# Antibody Fv variants against the flagellar protein FliL

Target, the bacterial flagellar protein FliL: MVNLARSGRILQTDMVFEGAHAETAESLKVIRPKVQHALILILSAETPESLQTLEGKEALAQRIRKALNALLKEDEKSGVKEVLFTNFIMQ

Starting Fv, numbered sequentially along each chain (H: marks heavy, L: marks light, and target residues have no prefix): VH: EVQLLESGGGLVQPGGSLRLSCAASGFTFDDYLMAWVRQAPGKGLEWVSRIYPDGSSTHYADSVKGRFTISRDNSKNTLYLQMNSLRAEDTAVYYCAGEAAWNLNFPLIALGDDSFHWGQGTLVTVSS VL: DIQMTQSPSSLSASVGDRVTITCRASQSVNKLLAWYQQKPGKAPKLLIYKASSLQTGVPSRFSGSGSGTEFSLTISGLQPDDFATYYCQQFYNNPRTFGQGTKVEIK

Backbone model:
Amino acid sequence: MVNLARSGRILQTDMVFEGAHAETAESLKVIRPKVQHALILILSAETPESLQTLEGKEALAQRIRKALNALLKEDEKSGVKEVLFTNFIMQ
Amino acid sequence: EVQLLESGGGLVQPGGSLRLSCAASGFTFDDYLMAWVRQAPGKGLEWVSRIYPDGSSTHYADSVKGRFTISRDNSKNTLYLQMNSLRAEDTAVYYCAGEAAWNLNFPLIALGDDSFHWGQGTLVTVSS
Amino acid sequence: DIQMTQSPSSLSASVGDRVTITCRASQSVNKLLAWYQQKPGKAPKLLIYKASSLQTGVPSRFSGSGSGTEFSLTISGLQPDDFATYYCQQFYNNPRTFGQGTKVEIK
Repeated sequence: MVNLARSGRILQTDMVFEGAHAETAESLKVIRPKVQHALILILSAETPESLQTLEGKEALAQRIRKALNALLKEDEKSGVKEVLFTNFIMQ
Repeated sequence: EVQLLESGGGLVQPGGSLRLSCAASGFTFDDYLMAWVRQAPGKGLEWVSRIYPDGSSTHYADSVKGRFTISRDNSKNTLYLQMNSLRAEDTAVYYCAGEAAWNLNFPLIALGDDSFHWGQGTLVTVSS
Repeated sequence: DIQMTQSPSSLSASVGDRVTITCRASQSVNKLLAWYQQKPGKAPKLLIYKASSLQTGVPSRFSGSGSGTEFSLTISGLQPDDFATYYCQQFYNNPRTFGQGTKVEIK
């Protein structure tokens, strides 16, 4: 649950990721505090307007994928291949 | 070796209660979103309920809402389903299922190999 | 709830045939759709996740396609081991609903 920027709106969502290797999930676990920090910063900077469109959700997913890969020092071929959202609810 | 082992099934009268258990081993149970899925004899699969890795959120199919309660004890690596007010249409094999996820204010669910597991099922028969 | 409708409900085919099973969602599920194989007396086995991604160890004769509301599972060159019931499941929203299943029988 994350407050969206300057809006008072709250985002509730699950996130799904696909790794390039079985080890990707374990690598993210090792750096869990950094992952959590990065995701909160990215999500809390989003506006409700950007997240009402498919394009906005896809752009957010790409920013998250890139951030996770930067933390892993990988790219989409060697680290996190894709990020998707489930149970996406703005209130 | 990953194992999910359901138990607690059996024959029960309509209106009765049963508690199913699912014992997990070979993986970090606390990192899994857990679910119950059932299958009536000769019928398809029906998603019943799920619970977050830390137990903080549950969801139920409408057909069981108010009668069934999903819970977990992470210290015992065990998932539960309390079934009350049982009906004939609840007769089914009940499967325990899990998928890799962890809490970061929200579940982060991993897709891929070895991230998804099913138990063998336990039969519940509701008959007078 | 998102309704998942499979067709056909059953089919008969010969070894070597190409078969296609379809799954339609009542609203978009993006590509968050899985395909399972289930044999009698066994738990379901994941074949395809994310509409088209093949699970490791699943033979390459299985393939999935689609996005949004329309999806298909294709078996190219049907083998005796493929005699089973197949289910789609969306995991876009709770409840994570299944299709009603497609039974594949070998002639």

None of these antibodies was made or assayed, so every structure and outcome below is a prediction.

## H:E99Q

The first variant, H:E99Q in CDR-H3, ranked higher than the starting design and became the running best. Neither the glutamate nor the glutamine held a steady contact with the target. Elsewhere, H:D31 gained a salt bridge with target R32, while the backbone of H:N103 lost its hydrogen bond to the same arginine.

The swap removed a negative charge with little change in size. It may have altered how the loop sat, but the contacts gave no direct explanation for the gain.

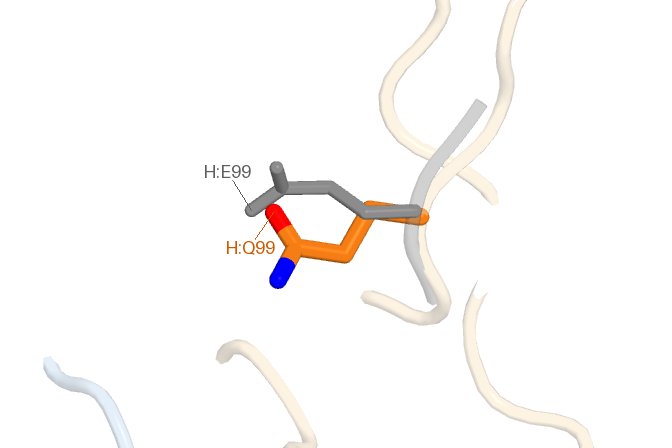
H:E99Q, with no target residue near enough to draw; close-ups show the old side chain in gray, the new one in orange and target residues in blue. Throughout, dashed lines are the polar contacts of just the one model drawn; the text follows the consensus of the predictions, so the two can differ.

## H:I109E + L:N94D

Made together, H:I109E in CDR-H3 and L:N94D in CDR-L3 were expected to help, and both were carried forward. H:I109 had packed against target D14 and V16 while its backbone hydrogen-bonded to those of M15 and F17, as one strand pairs with another. Glutamate kept the pairing and the V16 contact but no longer packed against D14.

L:D94 retained the backbone hydrogen bond that asparagine had made to target N87, and added side-chain hydrogen bonding and packing there. A carboxylate is a good acceptor for an asparagine amide, which may have contributed. Meanwhile, H:N105 lost its backbone bond with M1, and L:L32 lost contact with T86. Neither swap was tried alone, so the credit belonged to the pair.

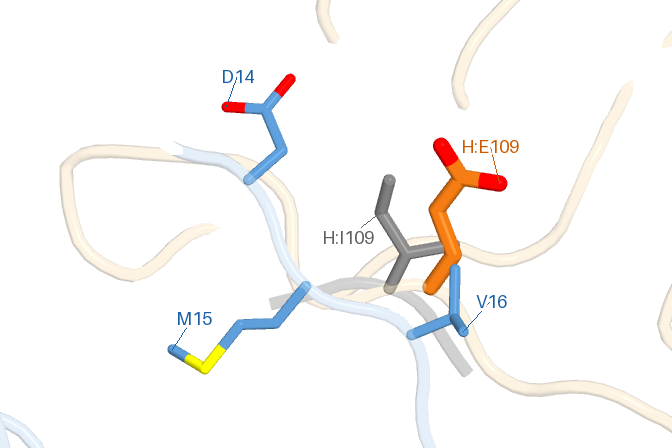
H:I109E beside target D14, M15 and V16.

## L:Y49F

The framework swap L:Y49F ranked about level with the running best and was not kept. Tyrosine had hydrogen-bonded to target E18, whereas phenylalanine, lacking the hydroxyl, packed against that residue. This suggested that the hydrogen bond was dispensable, at least while an aromatic ring still lay against E18.

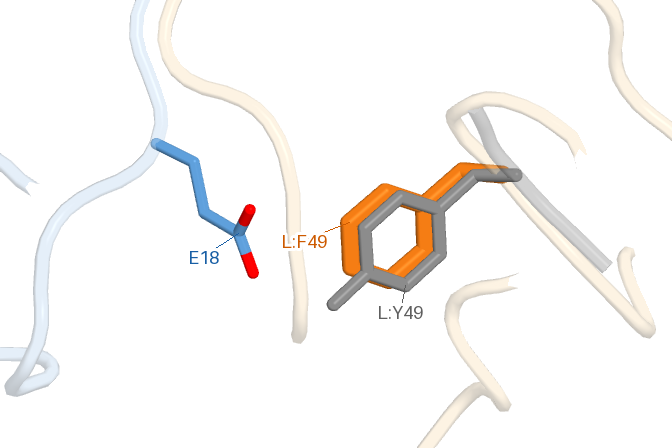
L:Y49F next to target E18.

## H:W102R

Placing arginine in CDR-H3 with H:W102R was expected to hurt, so tryptophan stayed. Its ring had rested on L28 and K29 in a target helix, and the arginine packed against A25 instead. The swap also brought a positive charge toward a surface that already carried K29 and R32. Repulsion from those residues was a plausible cause of the drop.

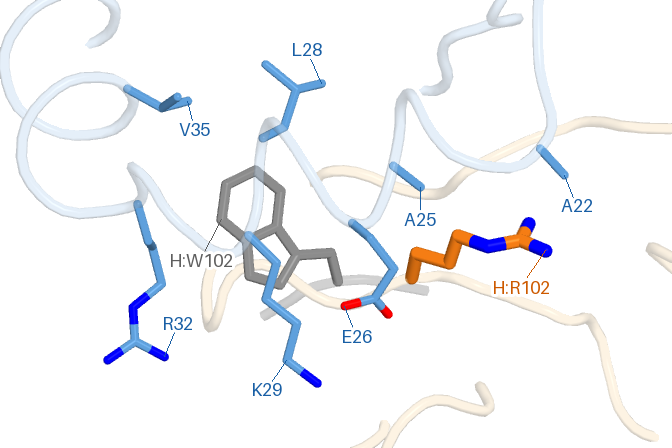
H:W102R near target A25, L28, K29 and R32.

## H:L108F

No clear change in rank followed H:L108F, and the running best stood. Leucine at this CDR-H3 position had packed against target M15 and F17. Phenylalanine kept that packing and extended it to V16 and L68. The site evidently had room for a ring, but covering more hydrophobic surface brought no predicted benefit.

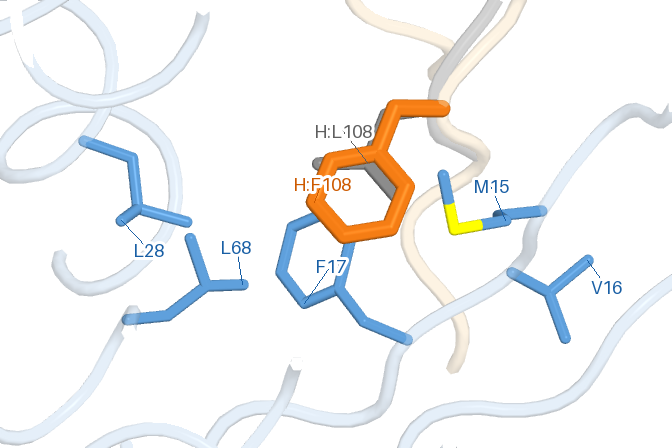
H:L108F with target M15, V16, F17 and L68.

## L:N30H

The CDR-L1 variant L:N30H ranked lower and was set aside. Asparagine had only grazed target L84, and histidine made similarly marginal contact with target L54. Elsewhere, L:Y92 began to pack against F85. These small changes at the rim of the interface did not account for the decline.

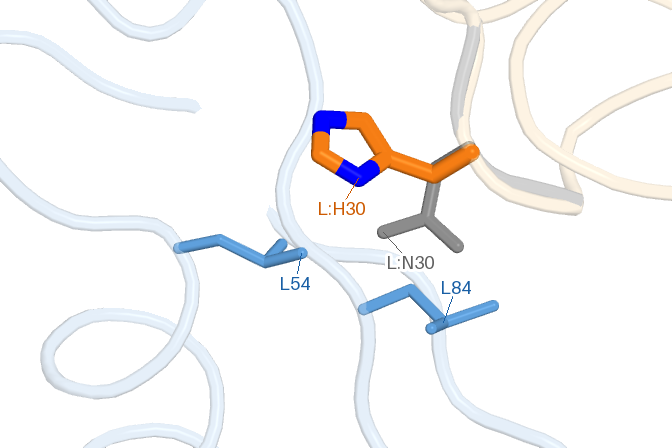
L:N30H with target L54 and L84.

## H:L108D

With H:L108D, the design ranked about the same as the running best, which kept its leucine. Aspartate still packed against target M15 and F17, but the surrounding contacts shifted. H:W102 left K29 and picked up E18, G19 and T24, while H:L104 lost its packing on R32 and H:E109 lost its packing on V16.

A charge beside hydrophobic residues is usually costly, so the tolerance was notable. With leucine, phenylalanine and aspartate all ranking alike, side-chain identity seemed to matter little here, perhaps because the loop could adjust around it.

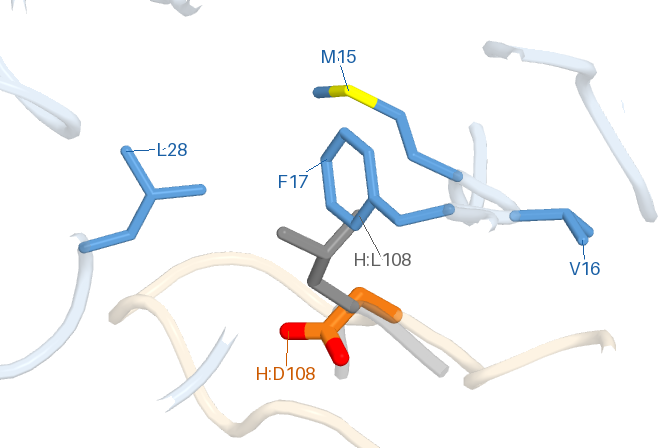
H:L108D beside target M15, V16 and F17.

## H:W102Y

The smaller aromatic ring of H:W102Y was expected neither to help nor to hurt, and it was not adopted. Where tryptophan had packed against target L28 and K29, tyrosine lay against F17, A25 and K29. An uncharged replacement could therefore settle differently on this patch at no evident cost, in keeping with charge having been the trouble with arginine.

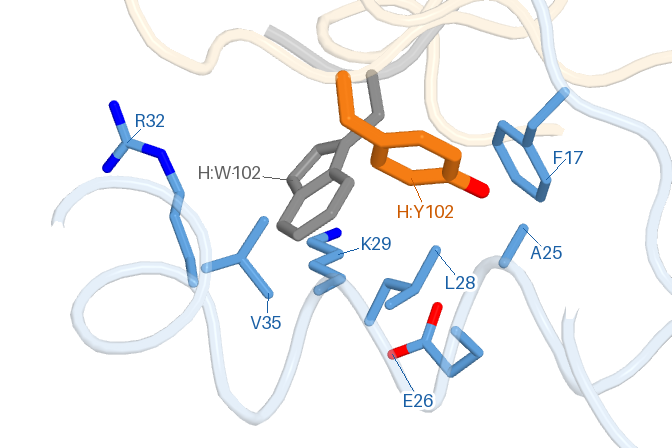
H:W102Y among target F17, A25, L28 and K29.

## H:F106D

H:F106D ranked far lower than the running best and was discarded. This CDR-H3 phenylalanine had packed against M15 on a target strand and L39 on a helix. Aspartate lost that packing, formed a hydrogen bond to the backbone of M1, and sat close to the like charge of D14.

The large drop probably reflected both the loss of hydrophobic contact and repulsion from D14. The same amino acid had been tolerated at H:108, so nearby positions in one loop could have very different needs.

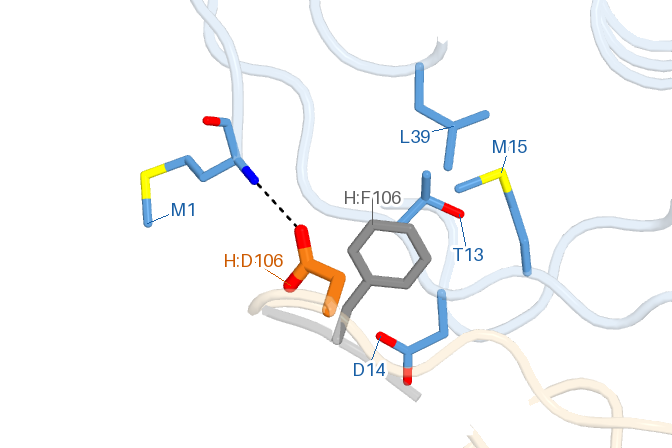
H:F106D near target M1, D14, M15 and L39.

## H:D31E

Lengthening the CDR-H1 acid with H:D31E left the rank essentially unchanged, and aspartate was retained. Both residues formed a salt bridge with target K29. Glutamate also packed against that lysine but came close to the negative charge of target E26. The added contact and the repulsion may have offset each other.

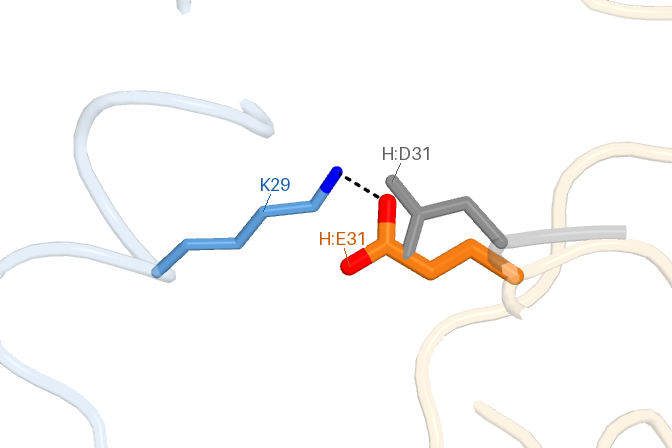
H:D31E beside target K29.

## H:P107L

The CDR-H3 swap H:P107L was expected to help by a large margin, and this variant became the running best. Proline had packed against target D14. Leucine did too, but its backbone also hydrogen-bonded to D14 and paired with the backbone of M15, a pairing seen with proline in the starting design but not in the previous running best. Next door, H:F106 gained packing against I40.

Proline has no backbone NH to donate and restricts the shape of the chain. Replacing it likely supplied a donor for D14 and let the loop lie more snugly along the target strand. No other residue was tried here, so the value of leucine itself could not be separated from that of removing proline.

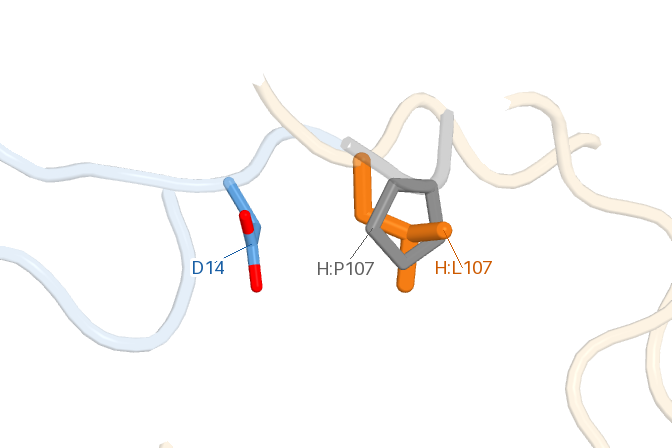
H:P107L against target D14.

## L:S53G

L:S53G, in CDR-L2, made no appreciable difference to the rank and was not carried forward. Serine had just brushed target E18, and glycine made no steady contact at all. L:K50 also stopped packing against E82. Neither the serine side chain nor that packing appeared to contribute much.

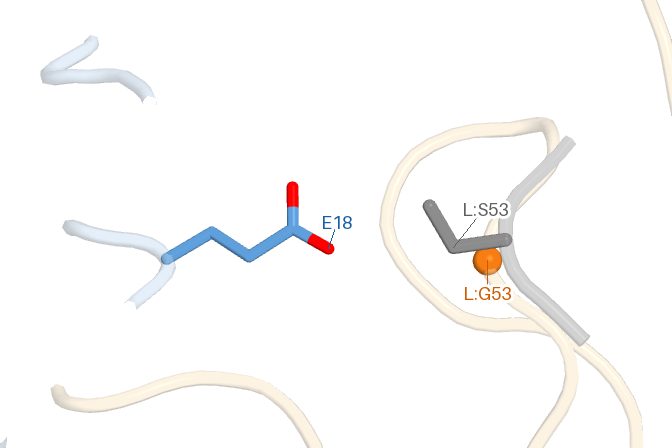
L:S53G near target E18.

## H:F106Y

Adding a hydroxyl through H:F106Y was expected to hurt, and phenylalanine remained. In the running best, its ring packed against target M15, L39, I40 and L43. Tyrosine kept M15 and L43 and reached V2, but lost L39 and I40.

The hydroxyl probably fitted poorly among these nonpolar side chains and displaced the ring. Together with the aspartate result, this pointed to a pocket that favored a fully hydrophobic occupant.

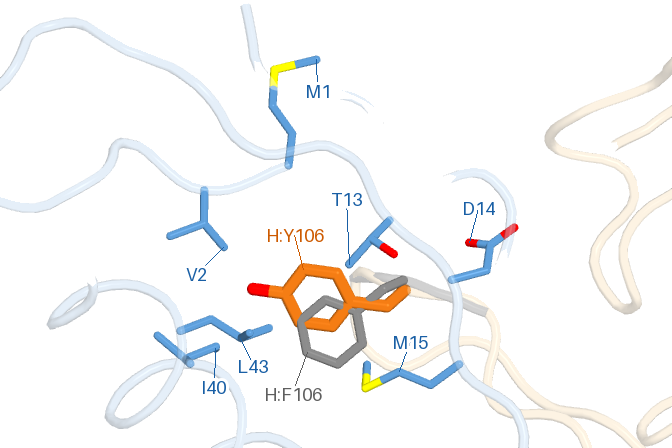
H:F106Y with target V2, M15, I40 and L43.

## H:E109T + L:Y49V

The combination H:E109T + L:Y49V ranked lower, and neither swap was kept. Like glutamate, threonine paired with the backbones of target M15 and F17 and packed against V16. Valine, however, made no steady target contact, giving up both the hydrogen bond and the packing that L:Y49 had with E18. Elsewhere, H:N105 gained packing on I40 and L:K50 on E18, while H:W102 lost L28.

Losing the ring against E18 was a plausible cause, since phenylalanine had kept such packing and held its rank. The threonine could also have been responsible, as no variant separated the two.

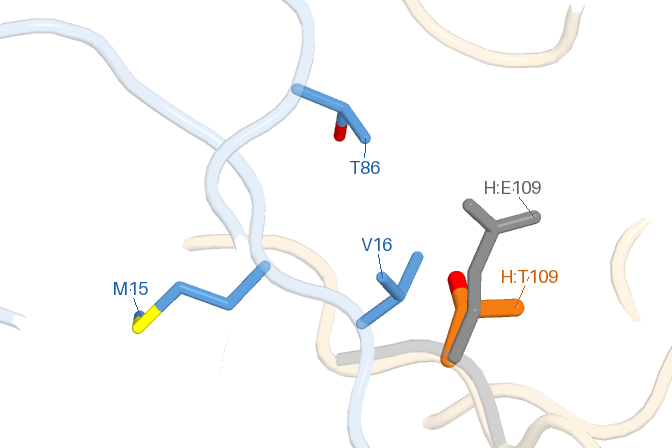
The H:E109T swap of the pair, beside target M15, V16 and T86.

## H:W102S

Shrinking the side chain with H:W102S left the rank about where it was, and the swap was not kept. Tryptophan had covered target F17, A25, L28 and K29, whereas serine only skimmed K29 and R32. That broad packing thus seemed to add little, and arginine's drop looked more like a penalty for its charge than for the missing ring.

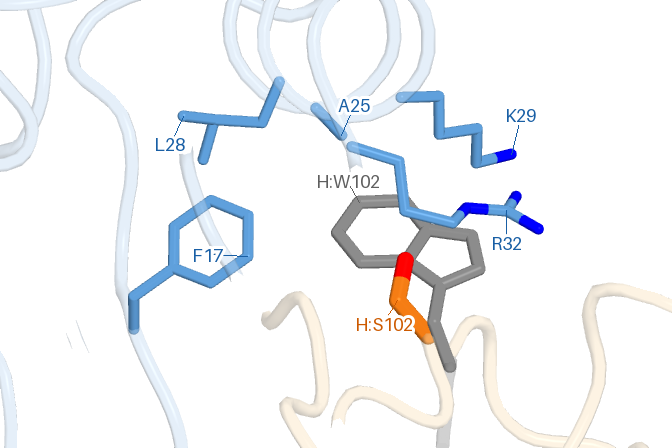
H:W102S near target F17, A25, L28, K29 and R32.

## H:E109F

A lower rank came with H:E109F, leaving the running best unchanged. Phenylalanine preserved glutamate's backbone pairing with target M15 and F17 and its packing on V16, and also reached D14 and T86. The backbones of L:F91 and L:Y92 gained hydrogen bonds to T86.

In exchange, H:L104 lost contact with V35, H:F106 with I40, and L:Y49 with E18. The bulky ring may have shifted the antibody enough to loosen more useful contacts, though the loss of the negative charge could also have mattered.

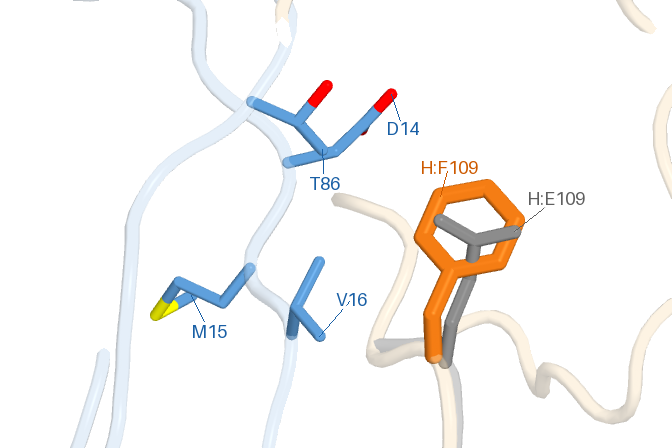
H:E109F beside target D14, M15, V16 and T86.

## The final design and what FliL favors

The best design carried H:E99Q, H:P107L, H:I109E and L:N94D, and it ranked far higher than the start, with a confidently predicted interface.

Final Fv: VH: EVQLLESGGGLVQPGGSLRLSCAASGFTFDDYLMAWVRQAPGKGLEWVSRIYPDGSSTHYADSVKGRFTISRDNSKNTLYLQMNSLRAEDTAVYYCAGQAAWNLNFLLEALGDDSFHWGQGTLVTVSS VL: DIQMTQSPSSLSASVGDRVTITCRASQSVNKLLAWYQQKPGKAPKLLIYKASSLQTGVPSRFSGSGSGTEFSLTISGLQPDDFATYYCQQFYNDPRTFGQGTKVEIK

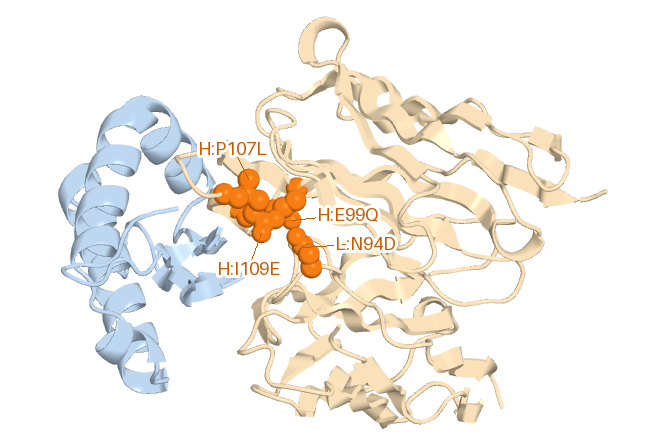
The final complex, with FliL in pale blue, the Fv in pale orange and the side chains that differ from the start as orange spheres.

The predictions favored a CDR-H3 whose backbone paired with target M15 and F17 through H:107, H:109 and H:111, with leucine rather than proline at H:107. They also favored phenylalanine at H:106, in the hydrophobic pocket of M15, L39, I40 and L43, and glutamine over glutamate at H:99. Glutamate at H:109 and aspartate at L:94, which bonded to N87, were favored as a pair.

Around this core, either acid at H:31 suited K29, and either tyrosine or phenylalanine at L:49 suited E18. The salt bridges from L:K31 to E82 and from L:K50 to E18 and E82 were present but never tested. H:108 and uncharged swaps at H:102 were forgiving. The predictions argued against a charge or hydroxyl at H:106, arginine at H:102, a bulky ring at H:109 and histidine at L:30.